User: What is the target, and where does the antibody sit on it?

Advisor: It is a winged helix-turn-helix domain-containing protein, possibly just one domain of it. The antibody Fv covers a patch of helices and neighboring loops.

User: Here are the sequences.

Target: MEFIKPRRKITYKERIQQIGELLNKYGEVSQIDLFKKWQITPHYIRTLLLYAKQVYTYAEYDEENGVLYIPERKQKGEASNE

Starting Fv: VH: EVQLQESGPSLVKPSQTLSLTCSVTGDSITDGFWSWIRKFPGNKLEYMGYILFFGDTYYHPSLKSRISITRDTSKNQHYLQLSSVTTEDTATYYCANTDEGYWGEGTLVTVSA VL: DIVLTQSPATLSVTPGDSVSLSCRASQSVEPFLHWYQQKSHESPRLLIKYATFLESGIPSRFSGSGSGTDFTLSINSVETEDFGMYFCQQVSSKVLTFGGGTKLEIK

Predicted starting complex, target first:
Amino acid sequence: MEFIKPRRKITYKERIQQIGELLNKYGEVSQIDLFKKWQITPHYIRTLLLYAKQVYTYAEYDEENGVLYIPERKQKGEASNE
Amino acid sequence: EVQLQESGPSLVKPSQTLSLTCSVTGDSITDGFWSWIRKFPGNKLEYMGYILFFGDTYYHPSLKSRISITRDTSKNQHYLQLSSVTTEDTATYYCANTDEGYWGEGTLVTVSA
Amino acid sequence: DIVLTQSPATLSVTPGDSVSLSCRASQSVEPFLHWYQQKSHESPRLLIKYATFLESGIPSRFSGSGSGTDFTLSINSVETEDFGMYFCQQVSSKVLTFGGGTKLEIK
């Protein structure tokens, strides 16, 4: 029998902060990646991304692909270490 | 430890409003999403709707004209109101946070003349 | 609305048999499909998240598979505690829906 994992519950404020960290590091953050990271309902993730867009005003939201991104970095198609 | 407990009347007359309360202990309802789900006679489940952390609500389209999910964050409670009930609304009603796996025990509500 | 069609409606088996339960969606929901078990007089219990991921505490005889619109819950060597209702649920859209359920019963 596997234990229920002991990970501390993540608050919505912490989720918004983590979205910002991923957004700034990689230039984008997707609904699919967050769903794999958090294992919560995609619609809740979508709501968090929309609120994150209001917090991180330099970002835009691609509704079709479920991606929050920084437009100046979209041309490269990936996060750059440079 | 998180506990969810449904409360409200077990018998409601047709055309009245069904009102249920979900009392939550051990977690804040201002975080995550909180749902109402019902199980009909014959073992069919319906996801009625949910309320998210800033109070946004989402409802099953078949219920949209009759359902309201609200909350009182000071009491850590969320509420279901279903207006204009008929005998087809007879079901066991559950409150839940399905992302976290939290479920109430369910409460049977019978709609009868 | 995304409609989930589960088949069969009832599946009668002897303990020890292996079984597969089907869930078909009216449009692609991959991977946003969950499986629940509900025994008599109990609340639903999440078994499988996101088509294939076994929830913590669920026996390894349960597994999920499928893609696009066609999903399967498999139970290797059914045990007596496994009898009950099984529901699939899609979480792809903002309107969440359940399938009609499959009753797993003792033959």

Which residues form the site?

Advisor: The target's helices supply Y12, R15, Q31, F35, P42, H43, Y44, T47, L48 and Y51, and its loops supply K9 to T11 and Q39 to T41. Numbering is sequential along each chain, and residues without VH or VL are the target's. All structures and binding changes here are computed, not measured. Each trial is compared with the parent, the best design so far.

User: The first trial combines VH Y50->E, VH F53->L and VH D99->N. The tyrosine rests on H43, the phenylalanine on Y12, Y44, T47 and L48, and the aspartate meets I40 and hydrogen-bonds to T41. Should I expect binding to stay intact, or change?

Advisor: Change, for the worse, in the prediction, so the parent stays. No reliable pose emerges. Losing aromatic surface and the aspartate's charge could both hurt, but their effects can't be separated.

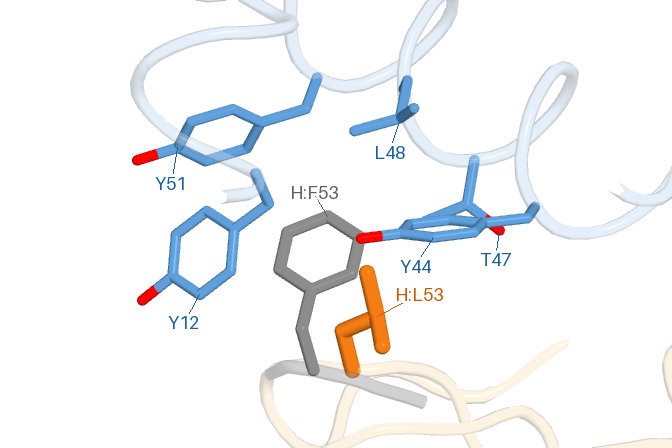
VH F53->L beside target Y12, Y44, T47, L48 and Y51, with the old side chain gray, the new one orange and the target's residues blue. Dashes in these pictures mark polar contacts in a single prediction; the text follows the consensus of the predictions, so the two can differ.

User: VH L52 lies against T47, and VL F32 against F35 and P42. Tell me whether VH L52->D with VL F32->Y affects binding.

Advisor: It seems to: predicted binding improves greatly, and this becomes the parent. VL Y32 keeps the same partners, while VH D52 only grazes T47. VH F33 shifts from T41 to H43 and T47, VL V91 reaches T41, and VH D31 and VH G32 lose their hydrogen bonds to Y44. The interface may settle into a better fit, though neither mutation can claim that alone.

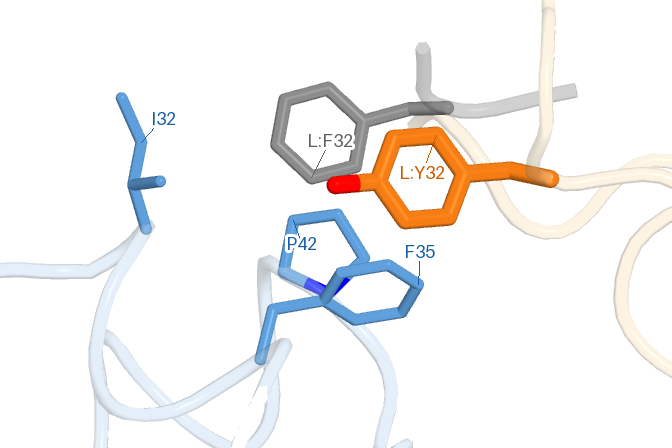
VL F32->Y with target I32, F35 and P42.

User: VH D31 touches K9, T11 and Y12 and hydrogen-bonds to the Y12 backbone. Would VH D31->G tighten or loosen the grip?

Advisor: Loosen it sharply, by prediction, and the pose becomes uncertain. Glycine has no side chain to pack or accept a hydrogen bond, which probably explains the loss.

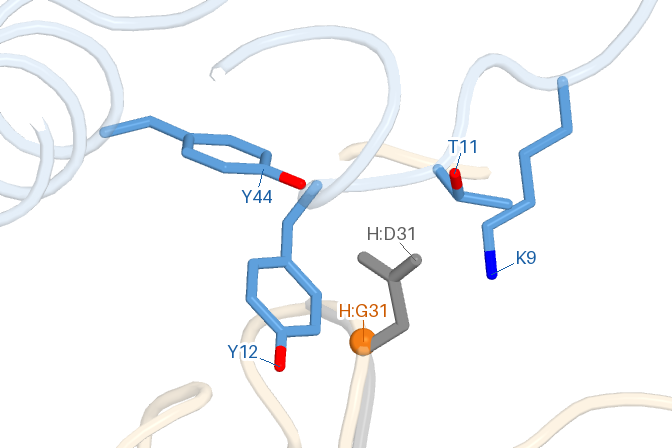
VH D31->G laid onto the parent's pose, with target K9, T11, Y12 and Y44.

User: Should I expect VH D31->T, at that same spot, to preserve binding or change it?

Advisor: Change it, much for the worse, again with no dependable modelled pose. Threonine is polar but branched and neutral. Both results suggest that aspartate's shape and negative charge suit this spot near K9, so it stays.

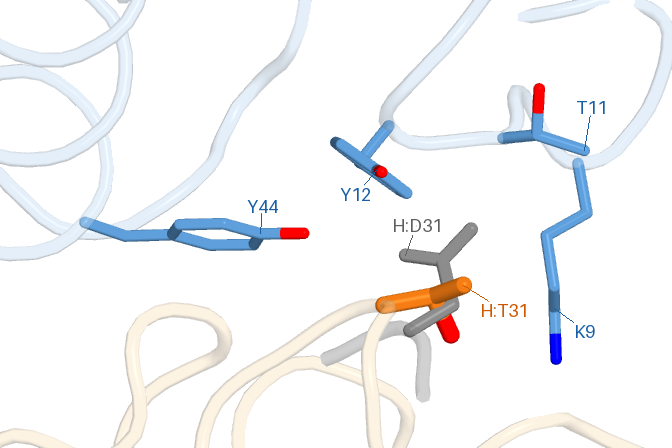
VH D31->T with target K9, T11, Y12 and Y44.

User: VL Y32 sits against F35 and P42. Does VL Y32->W affect binding?

Advisor: It seems to: predicted binding weakens greatly, so tyrosine stays. Tryptophan touches the same residues, and VH D31 regains its hydrogen bond to Y44, so the contacts don't explain the drop. The larger ring may fit poorly, or the hydroxyl may be missed.

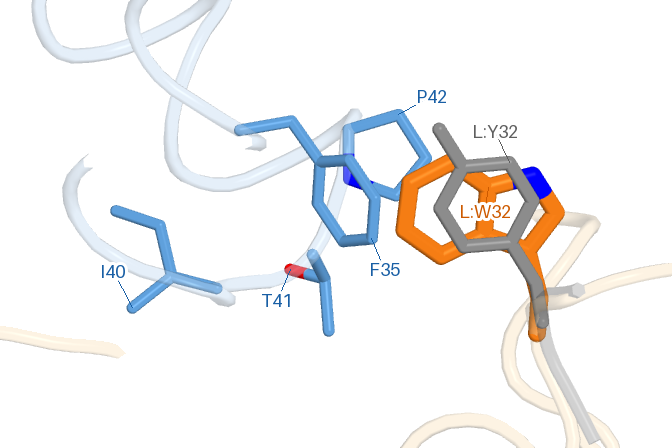
VL Y32->W with target F35, I40, T41 and P42.

User: Would VH E100->Y with VL Y32->V tighten or loosen the hold? The glutamate lies against K9, and the tyrosine against F35 and P42.

Advisor: Loosen it greatly, the model predicts, with no trustworthy pose, and both are dropped. An acid beside a lysine goes, as does a ring against a hydrophobic patch. Either could be responsible.

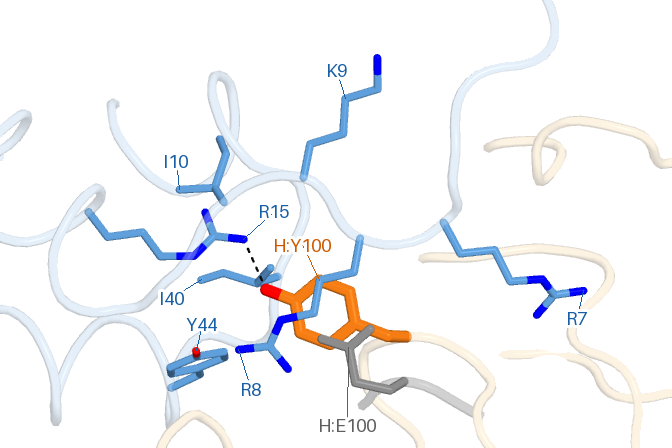
VH E100->Y with target R7, R8, K9, I10, R15, I40 and Y44.

User: VL S92 only brushes P42. Should I expect VL S92->L to change binding?

Advisor: Yes, for the better, in the prediction, and it joins the parent. Leucine still only brushes P42, so direct contact offers no explanation. It might help support CDR-L3.

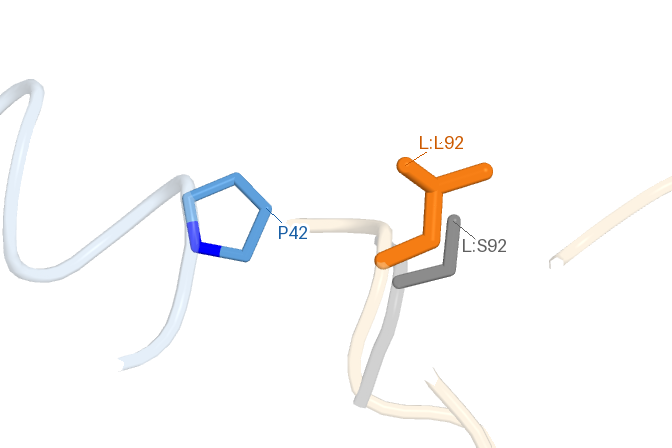
VL S92->L with target P42.

User: Tell me whether VL P31->G with VL Y32->W affects binding. Both old residues touch F35, and the tyrosine also touches P42.

Advisor: It seems to: computed binding weakens, and the parent stands. VL W32 keeps both partners, but VL G31 loses steady contact with the target. Glycine may also loosen CDR-L1, though tryptophan alone was already unfavorable.

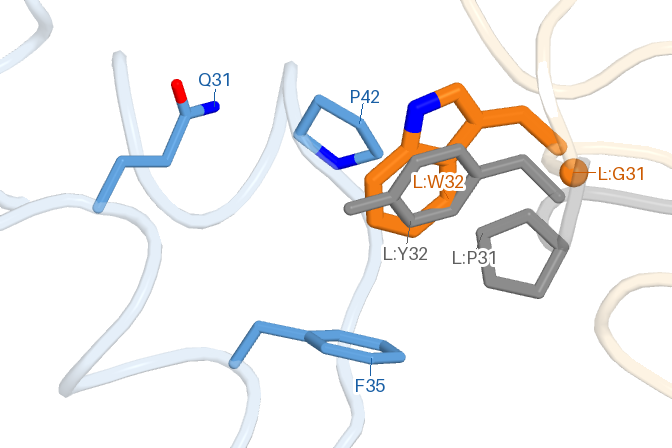
VL P31->G and VL Y32->W with target Q31, F35 and P42.

User: Would VL Y32->W with VL V91->M tighten or loosen the grip? The tyrosine meets F35 and P42, and the valine T41.

Advisor: Loosen it greatly, as modelled, so neither is kept. Both new residues touch T41, and VL W32 retains F35 and P42. VH D99 gains packing and a hydrogen bond at T41, and VH D31 bonds to Y44. Added contacts need not mean a better fit, and tryptophan is again a suspect.

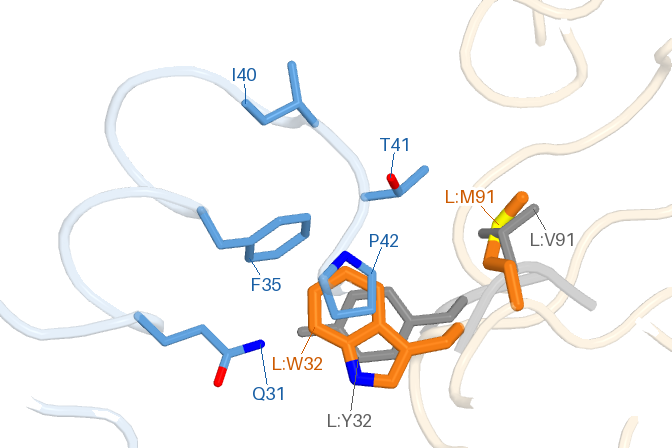
VL Y32->W and VL V91->M with target Q31, F35, I40, T41 and P42.

User: VH T30 grazes Y12, while VH Y58 and VL F53 have no lasting target contact. Should I expect VH T30->S, VH Y58->D and VL F53->T to leave binding intact, or change it?

Advisor: Leave it about intact, by prediction, and the parent is unchanged. The serine still grazes Y12 and the others stay out of contact, which may explain the tolerance. VL K94 comes near the like-charged R46, with no evident net cost.

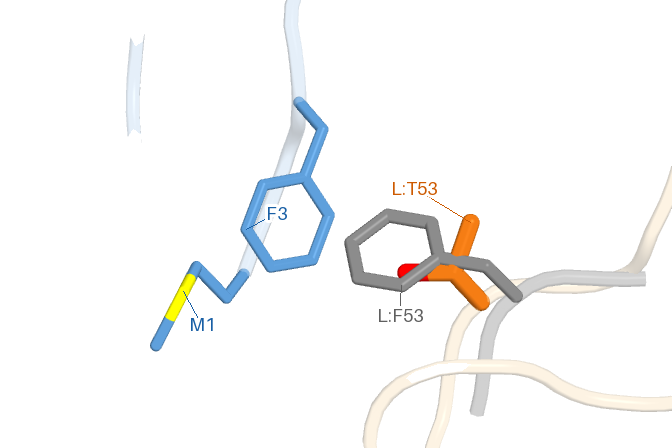
VL F53->T with target M1 and F3.

User: VL L96 makes no steady contact with the target. Does VL L96->H affect binding?

Advisor: It seems to: predicted binding weakens, so leucine stays. Histidine makes no steady contact either. VH Y50 comes off H43, although VH D31 bonds to Y44 and VH D99 packs against and bonds to T41. This position typically lies between VH and VL, where a polar ring could disturb the loops.

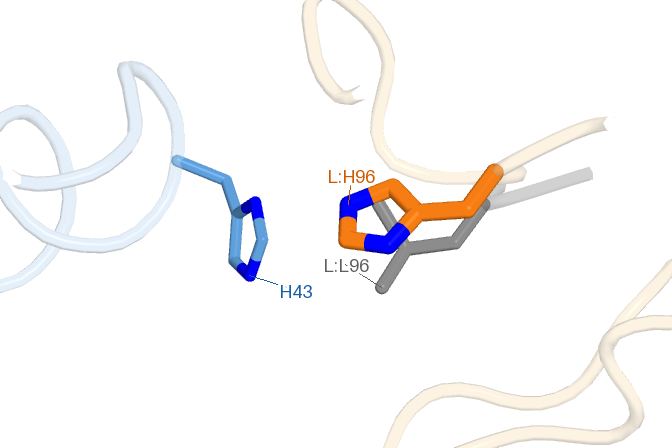
VL L96->H with target H43.

User: VH I29 has no persistent target contact, and VH F54 lies on Y12 and Y51. Would VH I29->V with VH F54->Q tighten or loosen the hold?

Advisor: Tighten it, in the model, and both enter the parent. The valine stays off the target, VH Q54 keeps only Y51, and VH F53 now reaches Y51 too. Glutamine may give that neighboring ring room, but the valine's share is unknown.

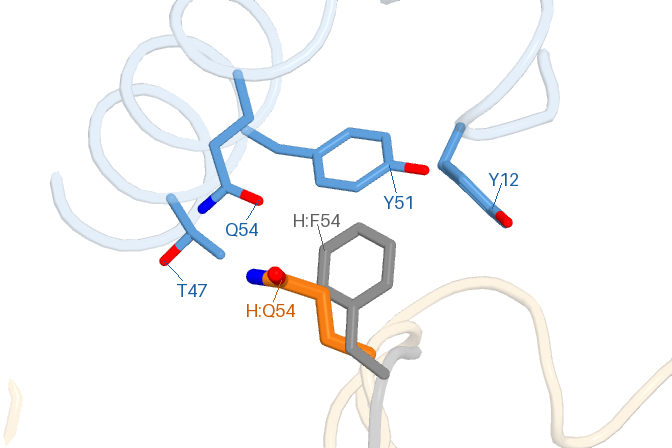
VH F54->Q with the target's Y12, T47, Y51 and Q54.

User: Should I expect VH T30->S, VH T57->S and VH T98->I to change binding? The first threonine skims Y12, and the others hold no steady contact.

Advisor: Yes, for the better, by prediction, and all are carried forward. Their own contacts are unchanged, but VH D99 gains packing on I40 and hydrogen bonds to the side chain and backbone of T41, while VH Y50 loses a hydrogen bond to H43. Isoleucine might position the adjacent aspartate, though no trial isolates it.

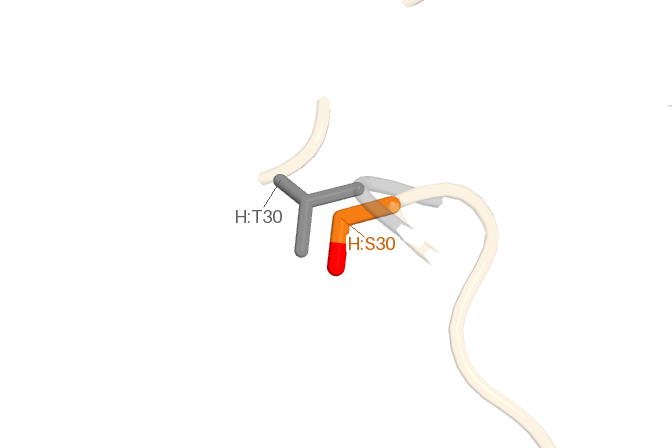
VH T30->S, with no target residue near enough to be drawn.

User: Tell me whether VH G32->T, VH D99->S and VL Y50->F affect binding. The glycine grazes Y44. The aspartate touches I40, T41 and Y44 and bonds to T41. The tyrosine lies on F35, Q39 and I40 and bonds to the backbone from Q39 to T41.

Advisor: They seem to: computed binding weakens, and the parent stays. VH T32 packs against Y44, but VH S99 keeps only a hydrogen bond to T41. VL F50 preserves the packing without the backbone bonds, and VH D31 loses a salt bridge to K9. The lost polar contacts probably outweigh the added packing.

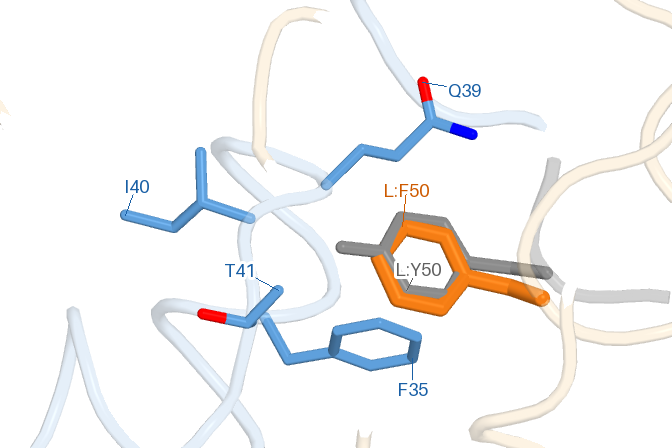
VL Y50->F with target F35, Q39, I40 and T41.

User: Would VH F53->K with VL Y50->D tighten or loosen the grip? The phenylalanine nestles among Y12, Y44, T47, L48 and Y51, and the tyrosine holds F35 and the Q39 to T41 loop.

Advisor: Loosen it drastically, the model predicts, leaving no credible pose, so neither is kept. Both swap a well-packed ring for a charge that is probably costly to bury.

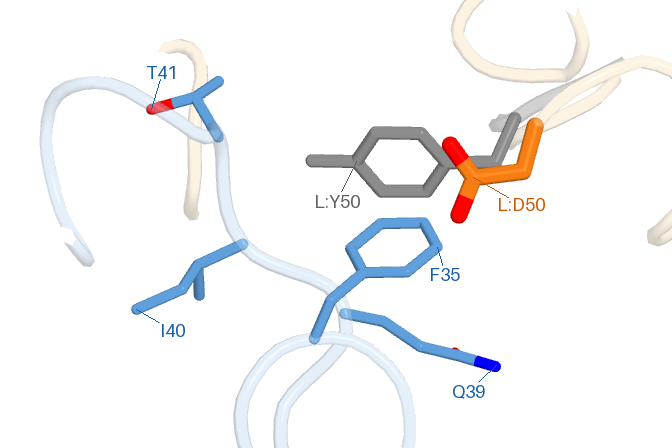
VL Y50->D laid onto the parent's pose, with target F35, Q39, I40 and T41.

User: Which design is best overall?

Advisor: The one with VH I29->V, T30->S, L52->D, F54->Q, T57->S and T98->I, plus VL F32->Y and S92->L. It is predicted to bind far better than the start, with a confidently modelled interface.

Final Fv: VH: EVQLQESGPSLVKPSQTLSLTCSVTGDSVSDGFWSWIRKFPGNKLEYMGYIDFQGDSYYHPSLKSRISITRDTSKNQHYLQLSSVTTEDTATYYCANIDEGYWGEGTLVTVSA VL: DIVLTQSPATLSVTPGDSVSLSCRASQSVEPYLHWYQQKSHESPRLLIKYATFLESGIPSRFSGSGSGTDFTLSINSVETEDFGMYFCQQVLSKVLTFGGGTKLEIK

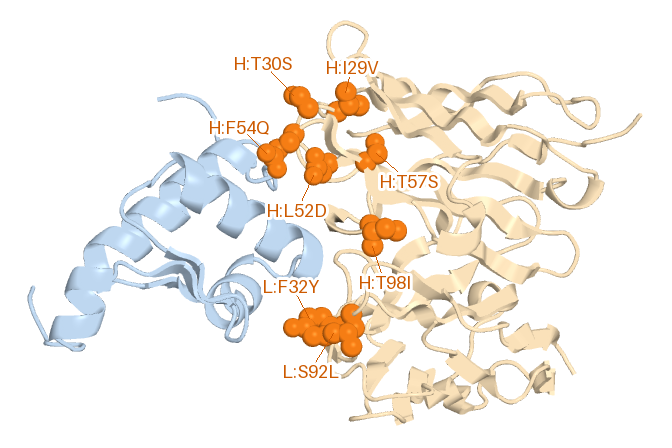
The whole final complex, with the target pale blue, the binder pale orange and side chains that differ from the start as orange spheres.

User: What does this target want from a binder?

Advisor: The predictions favor aromatic rings on its hydrophobic patches: VH F53 among Y12, Y44, T47, L48 and Y51, VH F33 against H43, Y44 and T47, and VL Y32 on F35 and P42. Near K9 they favor acids, most clearly VH D31, with VH D27 and VH E100 alongside. The Q39 to T41 loop appears to want hydrogen-bonding partners, supplied by VH D99 and the hydroxyl of VL Y50. Polar residues suit VH 52 and 54, and leucine suits VL 92.

They argue against glycine or threonine at VH 31, tryptophan at VL 32 and histidine at VL 96. On evidence from combined mutations only, they also disfavor replacing VH F53, VH D99 or VL Y50.